# Reading a minibinder's interface with a grass replication protein A domain

The target is an OB-fold protein from the grasses (Poaceae), of the replication protein A 70 kDa DNA-binding subunit B/D type.

Target sequence: MTYKKIRQLTTFGQSWNIKVRVIRIWESINFATDELMSLDMILMDEQGDTIRATIWKNLIDSYKPKIIEGSIYALSNFKVQEDARYHPVKNIFKVVFVYNTNVQALDADLVNFKKYYFEFASRDTLLERKNIDKQC

Starting binder, a 67-residue helical miniprotein: NYYLKSEEVRQAIGFFANLLLGAKDPDDFEELINEARAEFREMGFSDEEIEELIEIILRLYDRKRSQ

Predicted complex (target, then binder):
Amino acid sequence: MTYKKIRQLTTFGQSWNIKVRVIRIWESINFATDELMSLDMILMDEQGDTIRATIWKNLIDSYKPKIIEGSIYALSNFKVQEDARYHPVKNIFKVVFVYNTNVQALDADLVNFKKYYFEFASRDTLLERKNIDKQC
Amino acid sequence: NYYLKSEEVRQAIGFFANLLLGAKDPDDFEELINEARAEFREMGFSDEEIEELIEIILRLYDRKRSQ
């Protein structure tokens, strides 16, 4: 099976198949209405590129049981859209699940992924690491 | 509150409030707060402005938790 890289995704392509780790997964609520809107994720591929993914409310029950934070999946049959105004990741595109999106779990031992994208330590640990290297 | 005039800032506030509702433990919660601080600093906010923005996020978080 041939995988595309996240950097290759565009809004006009088709038949996408990507291999990704789910770095973070969370539910998104509209705070004005208290309505659950979506299940959102940050996905990372083996190149270290990232992309946001969204599962709209009507599909959450179908997909939430299949997806575990930290696990690796082959994803196919999804839409690529331009993300709106705020980009929590640098990628301007996002993955949007549709009713026939395929999610297949993959063995972590057979892949080579960076462990942390959100790198909450990225500010502190990267700064400290940069200072050490600089000495850096 | 003029922070809410910017759609980018409003979306960032909601993004982090939603992440906080899903925090796994107190360490994860604090790390998410620190990430929010870093994001607002990158947007150009001062330390005082960042504290105000964090308070807005925490009010959203607290309101939902109280339901």

The target's site combines strand residues, including R24, W26, I29 and D34, with loops carrying F31, Y86 and P88. The binder lays its first helix across this surface, flanked by its second and third. Every structure and binding effect here comes from computation, not measurement. Each variant is made from the current lead, the best design so far, and compared with it.

## The flanking helices and their neighbors

Problem: Is the L32D, E35R variant an improvement over the starting binder?

Solution: No, it is predicted to be on par. On helix 2, L32 only grazes target R24, whereas D32 forms a salt bridge with it. But the pose shifts and binder D28 loses its own bridge to that arginine, so one ion pair may simply replace another. R35 finds no lasting partner.

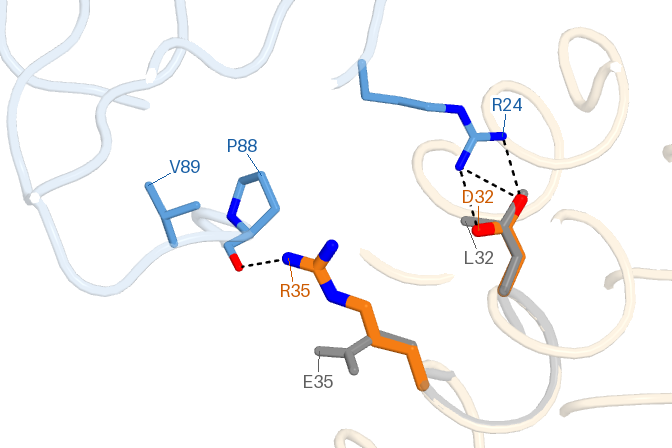
L32D and E35R near target R24, P88 and V89, with old side chains gray, new ones orange and target residues blue. The close-ups each come from a single predicted structure, whose polar contacts are dashed; the text goes by what most predictions agree on, which may be fewer bonds.

Problem: Suppose we introduce E8L and E39R. What happens to binding?

Solution: Predicted binding increases, and this becomes the current lead. On helix 1, L8 rests against target Y86 as the glutamate did, and a hydrocarbon may suit that ring better. On helix 2, R39 gives up E39's hydrogen bond to Y86 and, in a shifted pose, approaches the like-charged target R129. The contacts don't explain the gain, and neither mutation can claim it alone.

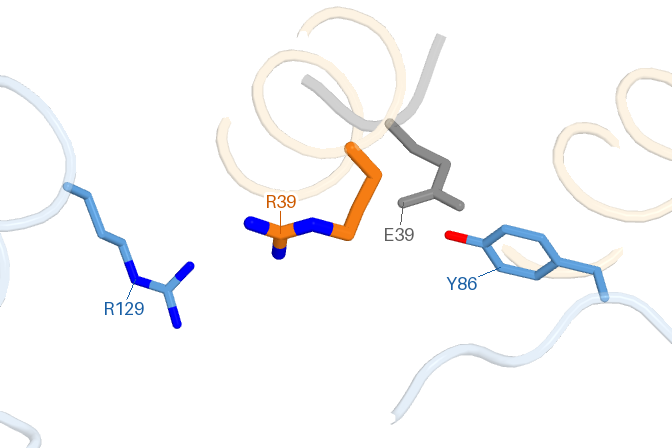
E39R with target Y86 and R129.

Problem: If we introduce N18R and R63Q, does binding go down?

Solution: Yes, it is predicted to drop sharply, and no reliable pose emerges. In the current lead, N18 on helix 1 nestles against target S28, I29 and F31 and hydrogen-bonds to the I29 backbone. R63 on helix 3 bonds to the F31 backbone and pairs with target D34. A long arginine may not fit the first spot, and glutamine cannot form the salt bridge at the second.

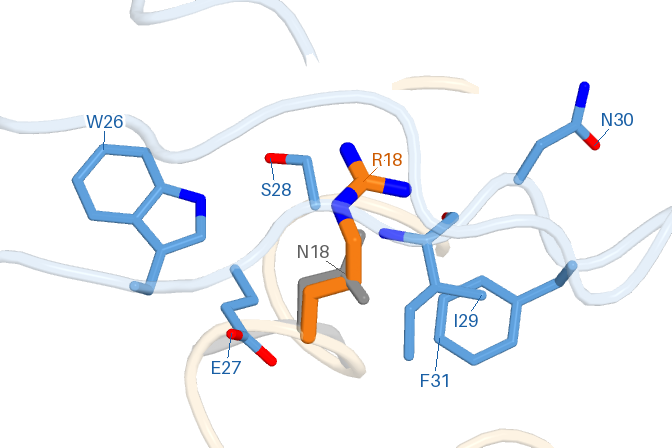
N18R laid onto the earlier pose, beside target S28, I29 and F31.

Problem: Can we order D28V without worrying about losing binding?

Solution: No, expect a large drop. D28 on helix 2 forms a salt bridge with target R24, which valine merely brushes. The pose shifts, and binder K24 also loses its bridge to target E69. This charged edge seems to need an acidic partner for R24.

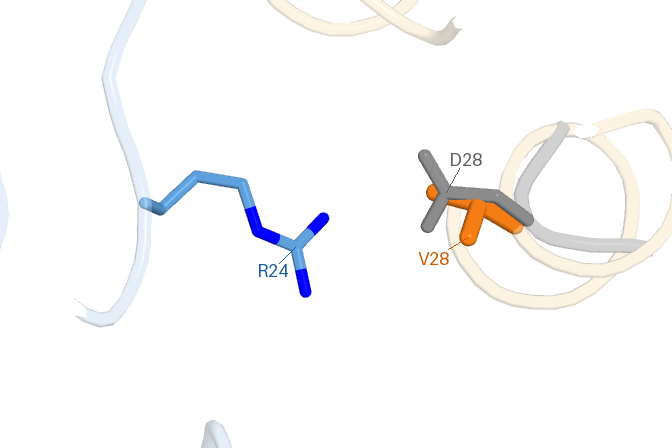
D28V beside target R24.

## Around the target's Y86 and W26

Problem: Would A12V with R39W tighten or loosen the grip?

Solution: Loosen it greatly, by prediction. A12 on helix 1 sits against target Y86, while V12 only skims target P88. W39 does reach both Y86 and P88, but binder F15 loses its contact with Y86. The added bulk may crowd out a better arrangement.

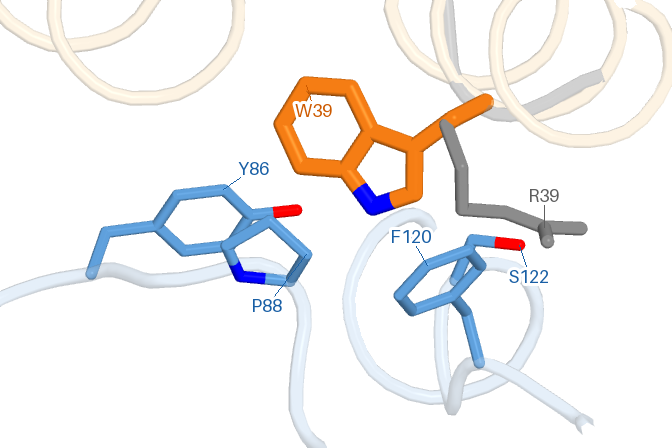
R39W with target Y86, P88 and F120.

Problem: Is there any binding penalty from F16H?

Solution: None; the prediction is a bonus, and this becomes the current lead, keeping L8 and R39. F16 on helix 1 hardly reaches target Y86, whereas H16 both lies against it and hydrogen-bonds to it. Histidine offers a flat ring with polar nitrogens, a plausible match for tyrosine. As the pose adjusts, binder L8 and Q11 gain contacts with target R85, and binder F15 with target R52.

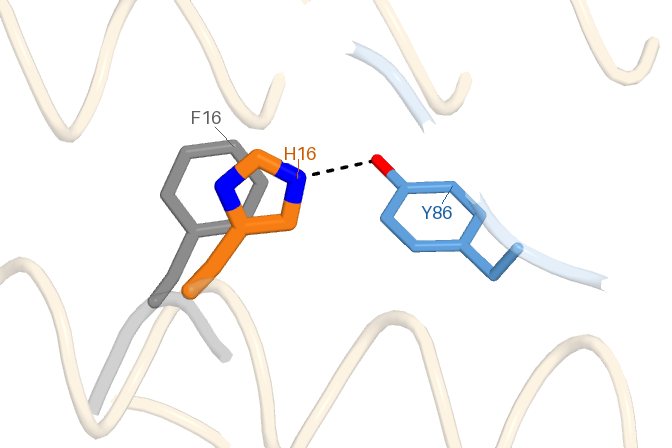
F16H beside target Y86.

Problem: Does F15Y improve on the current lead?

Solution: No, it is a predicted step backward. F15, in the middle of helix 1, touches target W26, R52, Y86, P88 and F120. Tyrosine adds a hydrogen bond to target R24, but the pose shifts, contact with R52 and F120 goes, and binder D28 loses its bridge to R24. The new bond apparently cannot repay the disturbed fit.

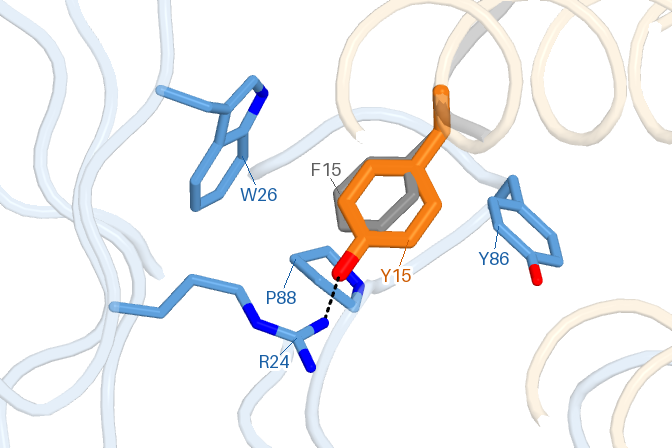
F15Y among target R24, W26, Y86 and P88.

Problem: Suppose we make F15M and R39Q. How does binding respond?

Solution: Computed binding decreases. Methionine keeps target W26, Y86 and P88 but, like tyrosine, misses R52 and F120. Q39 only grazes P88, where R39 now rests. A flexible chain may fill position 15 less well than a phenyl ring, though either mutation could contribute.

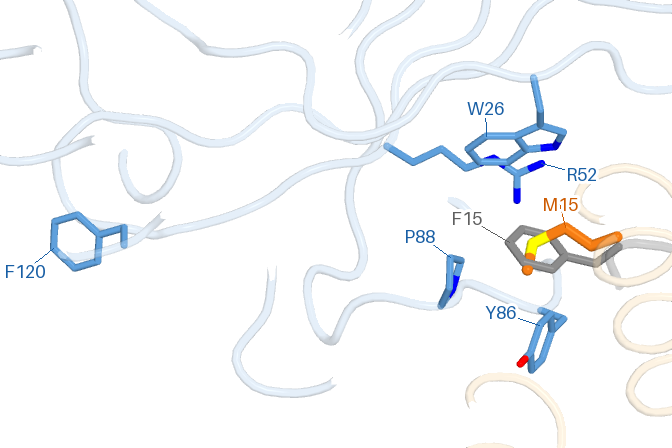
F15M among target W26, R52, Y86, P88 and F120.

Problem: With Q11E and R39G, does binding go down?

Solution: No, it is predicted to hold steady. Q11 on helix 1 hydrogen-bonds to the backbone of target R85 and Y86, while E11 here just leans on Y86. Glycine gives up R39's contact with target P88. Neither interaction looks essential, unless the mutations offset each other.

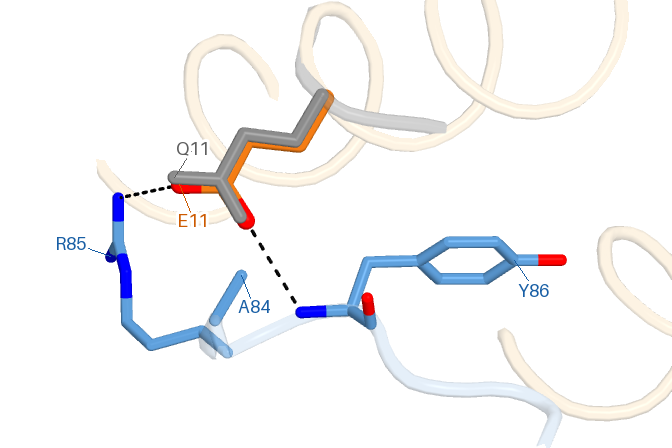
Q11E beside target A84, R85 and Y86.

Problem: Can we order F15Y with K64R and expect to keep our binding?

Solution: No, predicted binding drops. On helix 3, R64 keeps the lysine's contact with target I29 and its salt bridge to target D34, adding a hydrogen bond to the D34 backbone. But Y15 again bonds to target R24 and loses R52 and F120. The richer contacts at 64 do not rescue a design carrying this tyrosine.

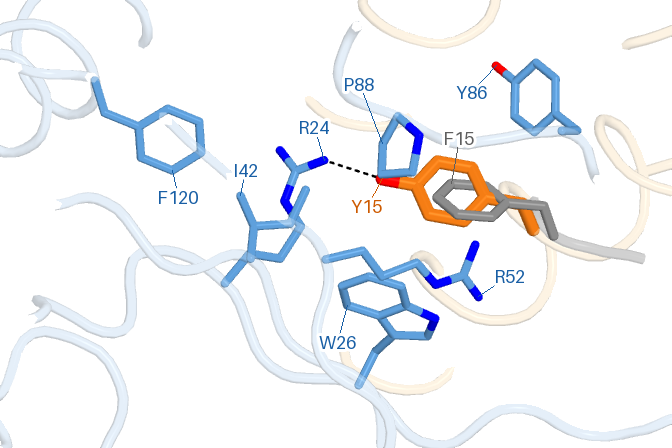
F15Y with target R24, W26, R52, Y86, P88 and F120.

## The rim of the interface

Problem: Would E31L tighten or loosen the grip?

Solution: Neither, the model suggests. Binder E31 on helix 2 has no persistent target contact, and leucine only brushes target R24 and F118. A hydrophobic side chain probably earns little where so little of it is buried.

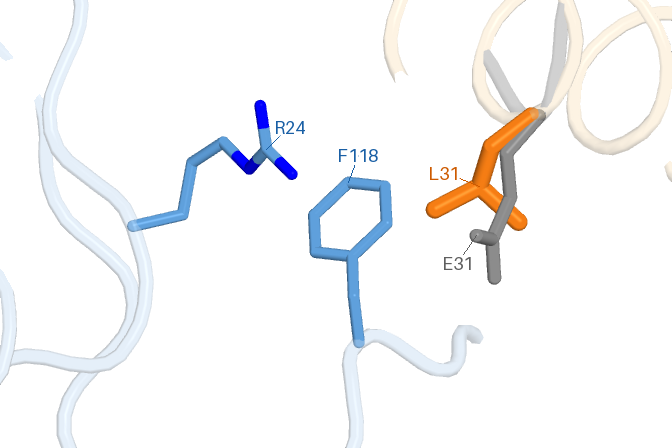
E31L near target R24 and F118.

Problem: Does Q11E alone carry a binding penalty?

Solution: None is predicted, and no bonus either. E11 keeps a hydrogen bond to the target's Y86 backbone and loses the one to R85. The position appears to accept either an amide or an acid.

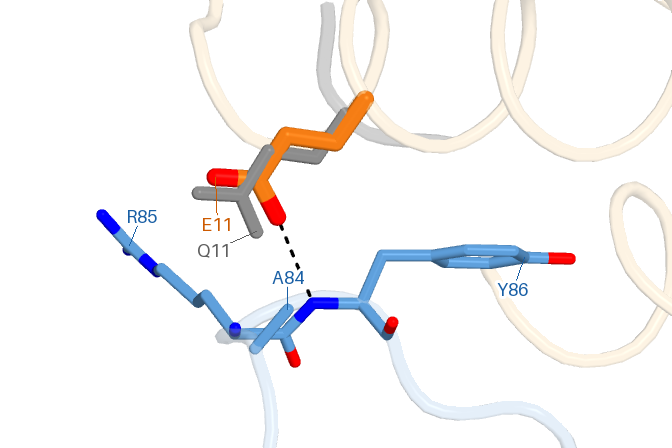
Q11E with target A84, R85 and Y86.

Problem: Is R39E, which restores the starting residue, an improvement?

Solution: No, it is computed to be a step backward. Both side chains lie against target P88. Binder L8 and Q11 lose interactions with target R85, but that also happens with the harmless E31L, so the contacts leave this result unexplained. Since glycine is tolerated alongside Q11E, an acid at 39 may be unwelcome without arginine being essential.

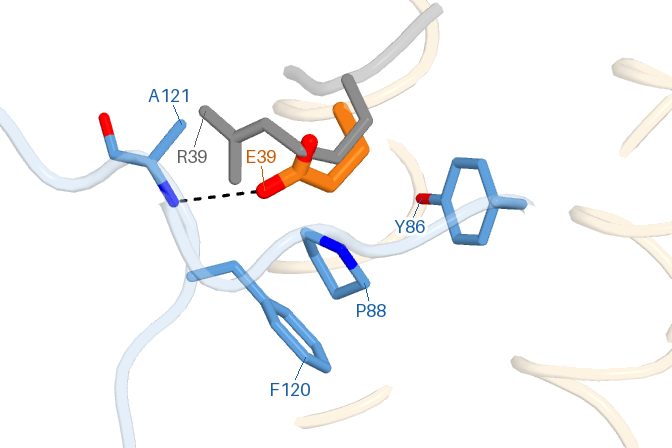
R39E with target Y86, P88, F120 and A121.

## Along helix 1

Problem: Suppose we introduce L19D. What happens to binding?

Solution: Predicted binding falls steeply. L19 sits against the rings of target W26 and F120, while aspartate holds on to nothing. The pose shifts, binder F15 leaves W26, and binder L21 leaves target F31. A charge, which is costly to pull out of water, likely cannot stand in for leucine on this aromatic patch.

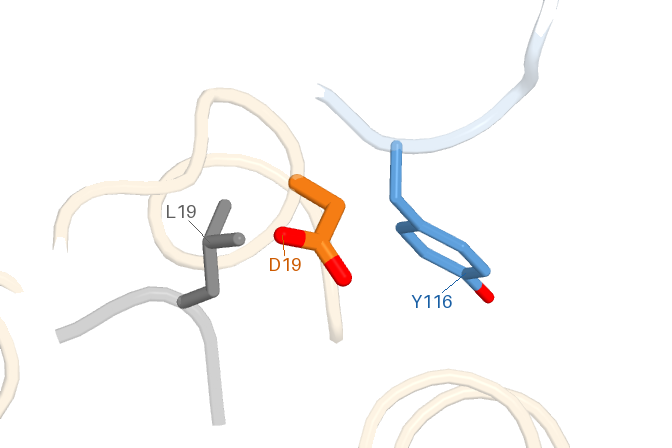
L19D with target Y116.

Problem: If we combine F15Y with E42K, does binding go down?

Solution: Yes, the predicted drop is severe, with no dependable pose. E42 on helix 2 forms a salt bridge with target K90, and lysine would turn that attraction into repulsion. This may compound the cost already seen for tyrosine at 15.

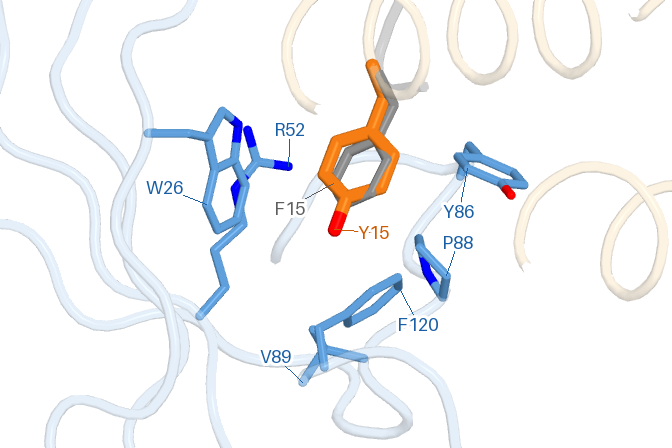
F15Y laid onto the earlier pose, among target W26, R52, Y86, P88 and F120.

Problem: Can we safely order Q11E with G14D?

Solution: Yes, binding is expected to hold steady. E11 keeps both backbone bonds to target R85 and Y86 here, and D14 settles against target F31, which glycine scarcely reaches. Binder E42 loses its bridge to target K90, so either that bridge is dispensable or the new contact makes up for it.

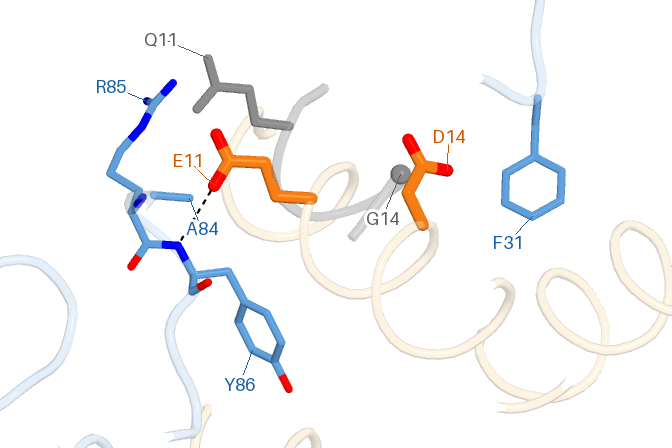
Q11E and G14D with target F31, A84, R85 and Y86.

Problem: Would A12I tighten or loosen the grip?

Solution: The model says loosen it. Isoleucine touches target Y86 just as alanine does. Binder R39 trades its contact with target P88 for a bond to the target's H87 backbone, and the bridge from binder E42 to target K90 disappears. Taken with the variant carrying A12V, this suggests little room for a branched side chain at 12.

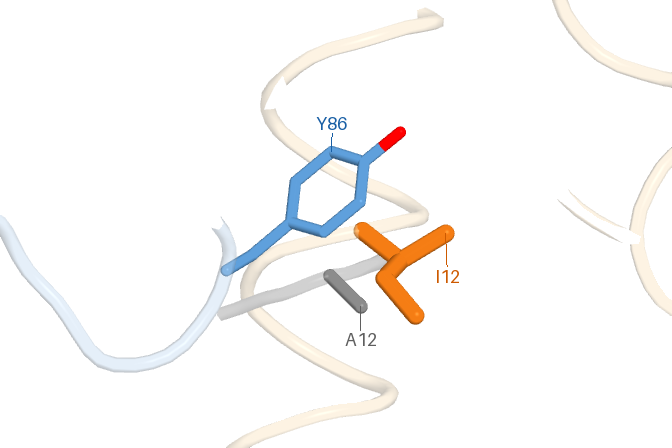
A12I beside target Y86.

Problem: Is there any binding penalty from L19V with E42K?

Solution: Yes, a penalty is predicted. The shorter valine keeps target W26 but no longer reaches F120, and K42 forms no stable contact in place of the bridge to target K90. Both losses are plausible causes, and this variant cannot separate them.

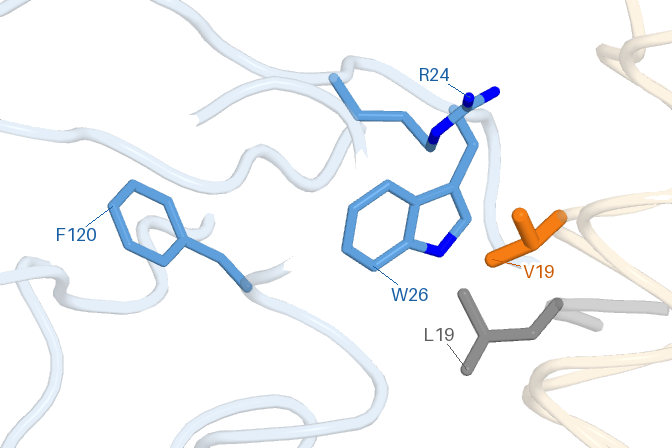
L19V with target R24, W26 and F120.

## What the target asks of a binder

The best design carries E8L, F16H and E39R. It is predicted to bind far better than the start, with a confidently modelled interface.

Final sequence: NYYLKSELVRQAIGFHANLLLGAKDPDDFEELINEARARFREMGFSDEEIEELIEIILRLYDRKRSQ

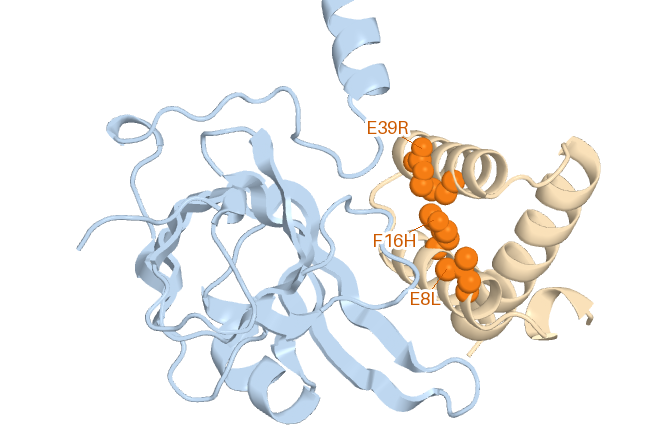
The final complex, with the target pale blue, the binder pale orange and the side chains changed from the start as orange spheres.

The predictions favor a hydrophobic center on helix 1, with phenylalanine at 15 and leucine at 19 covering target W26 and F120. Against target Y86, they favor a small alanine at 12 and a hydrogen-bonding histidine at 16. L8 is retained there too, though it is never tested alone.

Around that center, they favor an acid at binder position 28 for target R24, and arginine over glutamate at 39. Binder N18 and R63, tested only together, are worth keeping for the target's I29 to D34 stretch, as is E42 opposite target K90. Binder positions 11, 14 and 31 tolerate the changes tried.

The predictions disfavor tyrosine at 15, an acid at 19, valine at 28 and branched bulk at 12. Methionine at 15, valine at 19 and lysine at 42 are suspect, each appearing only in double mutants with weaker predicted binding. Against this target, a new contact seems to help only when the central fit survives.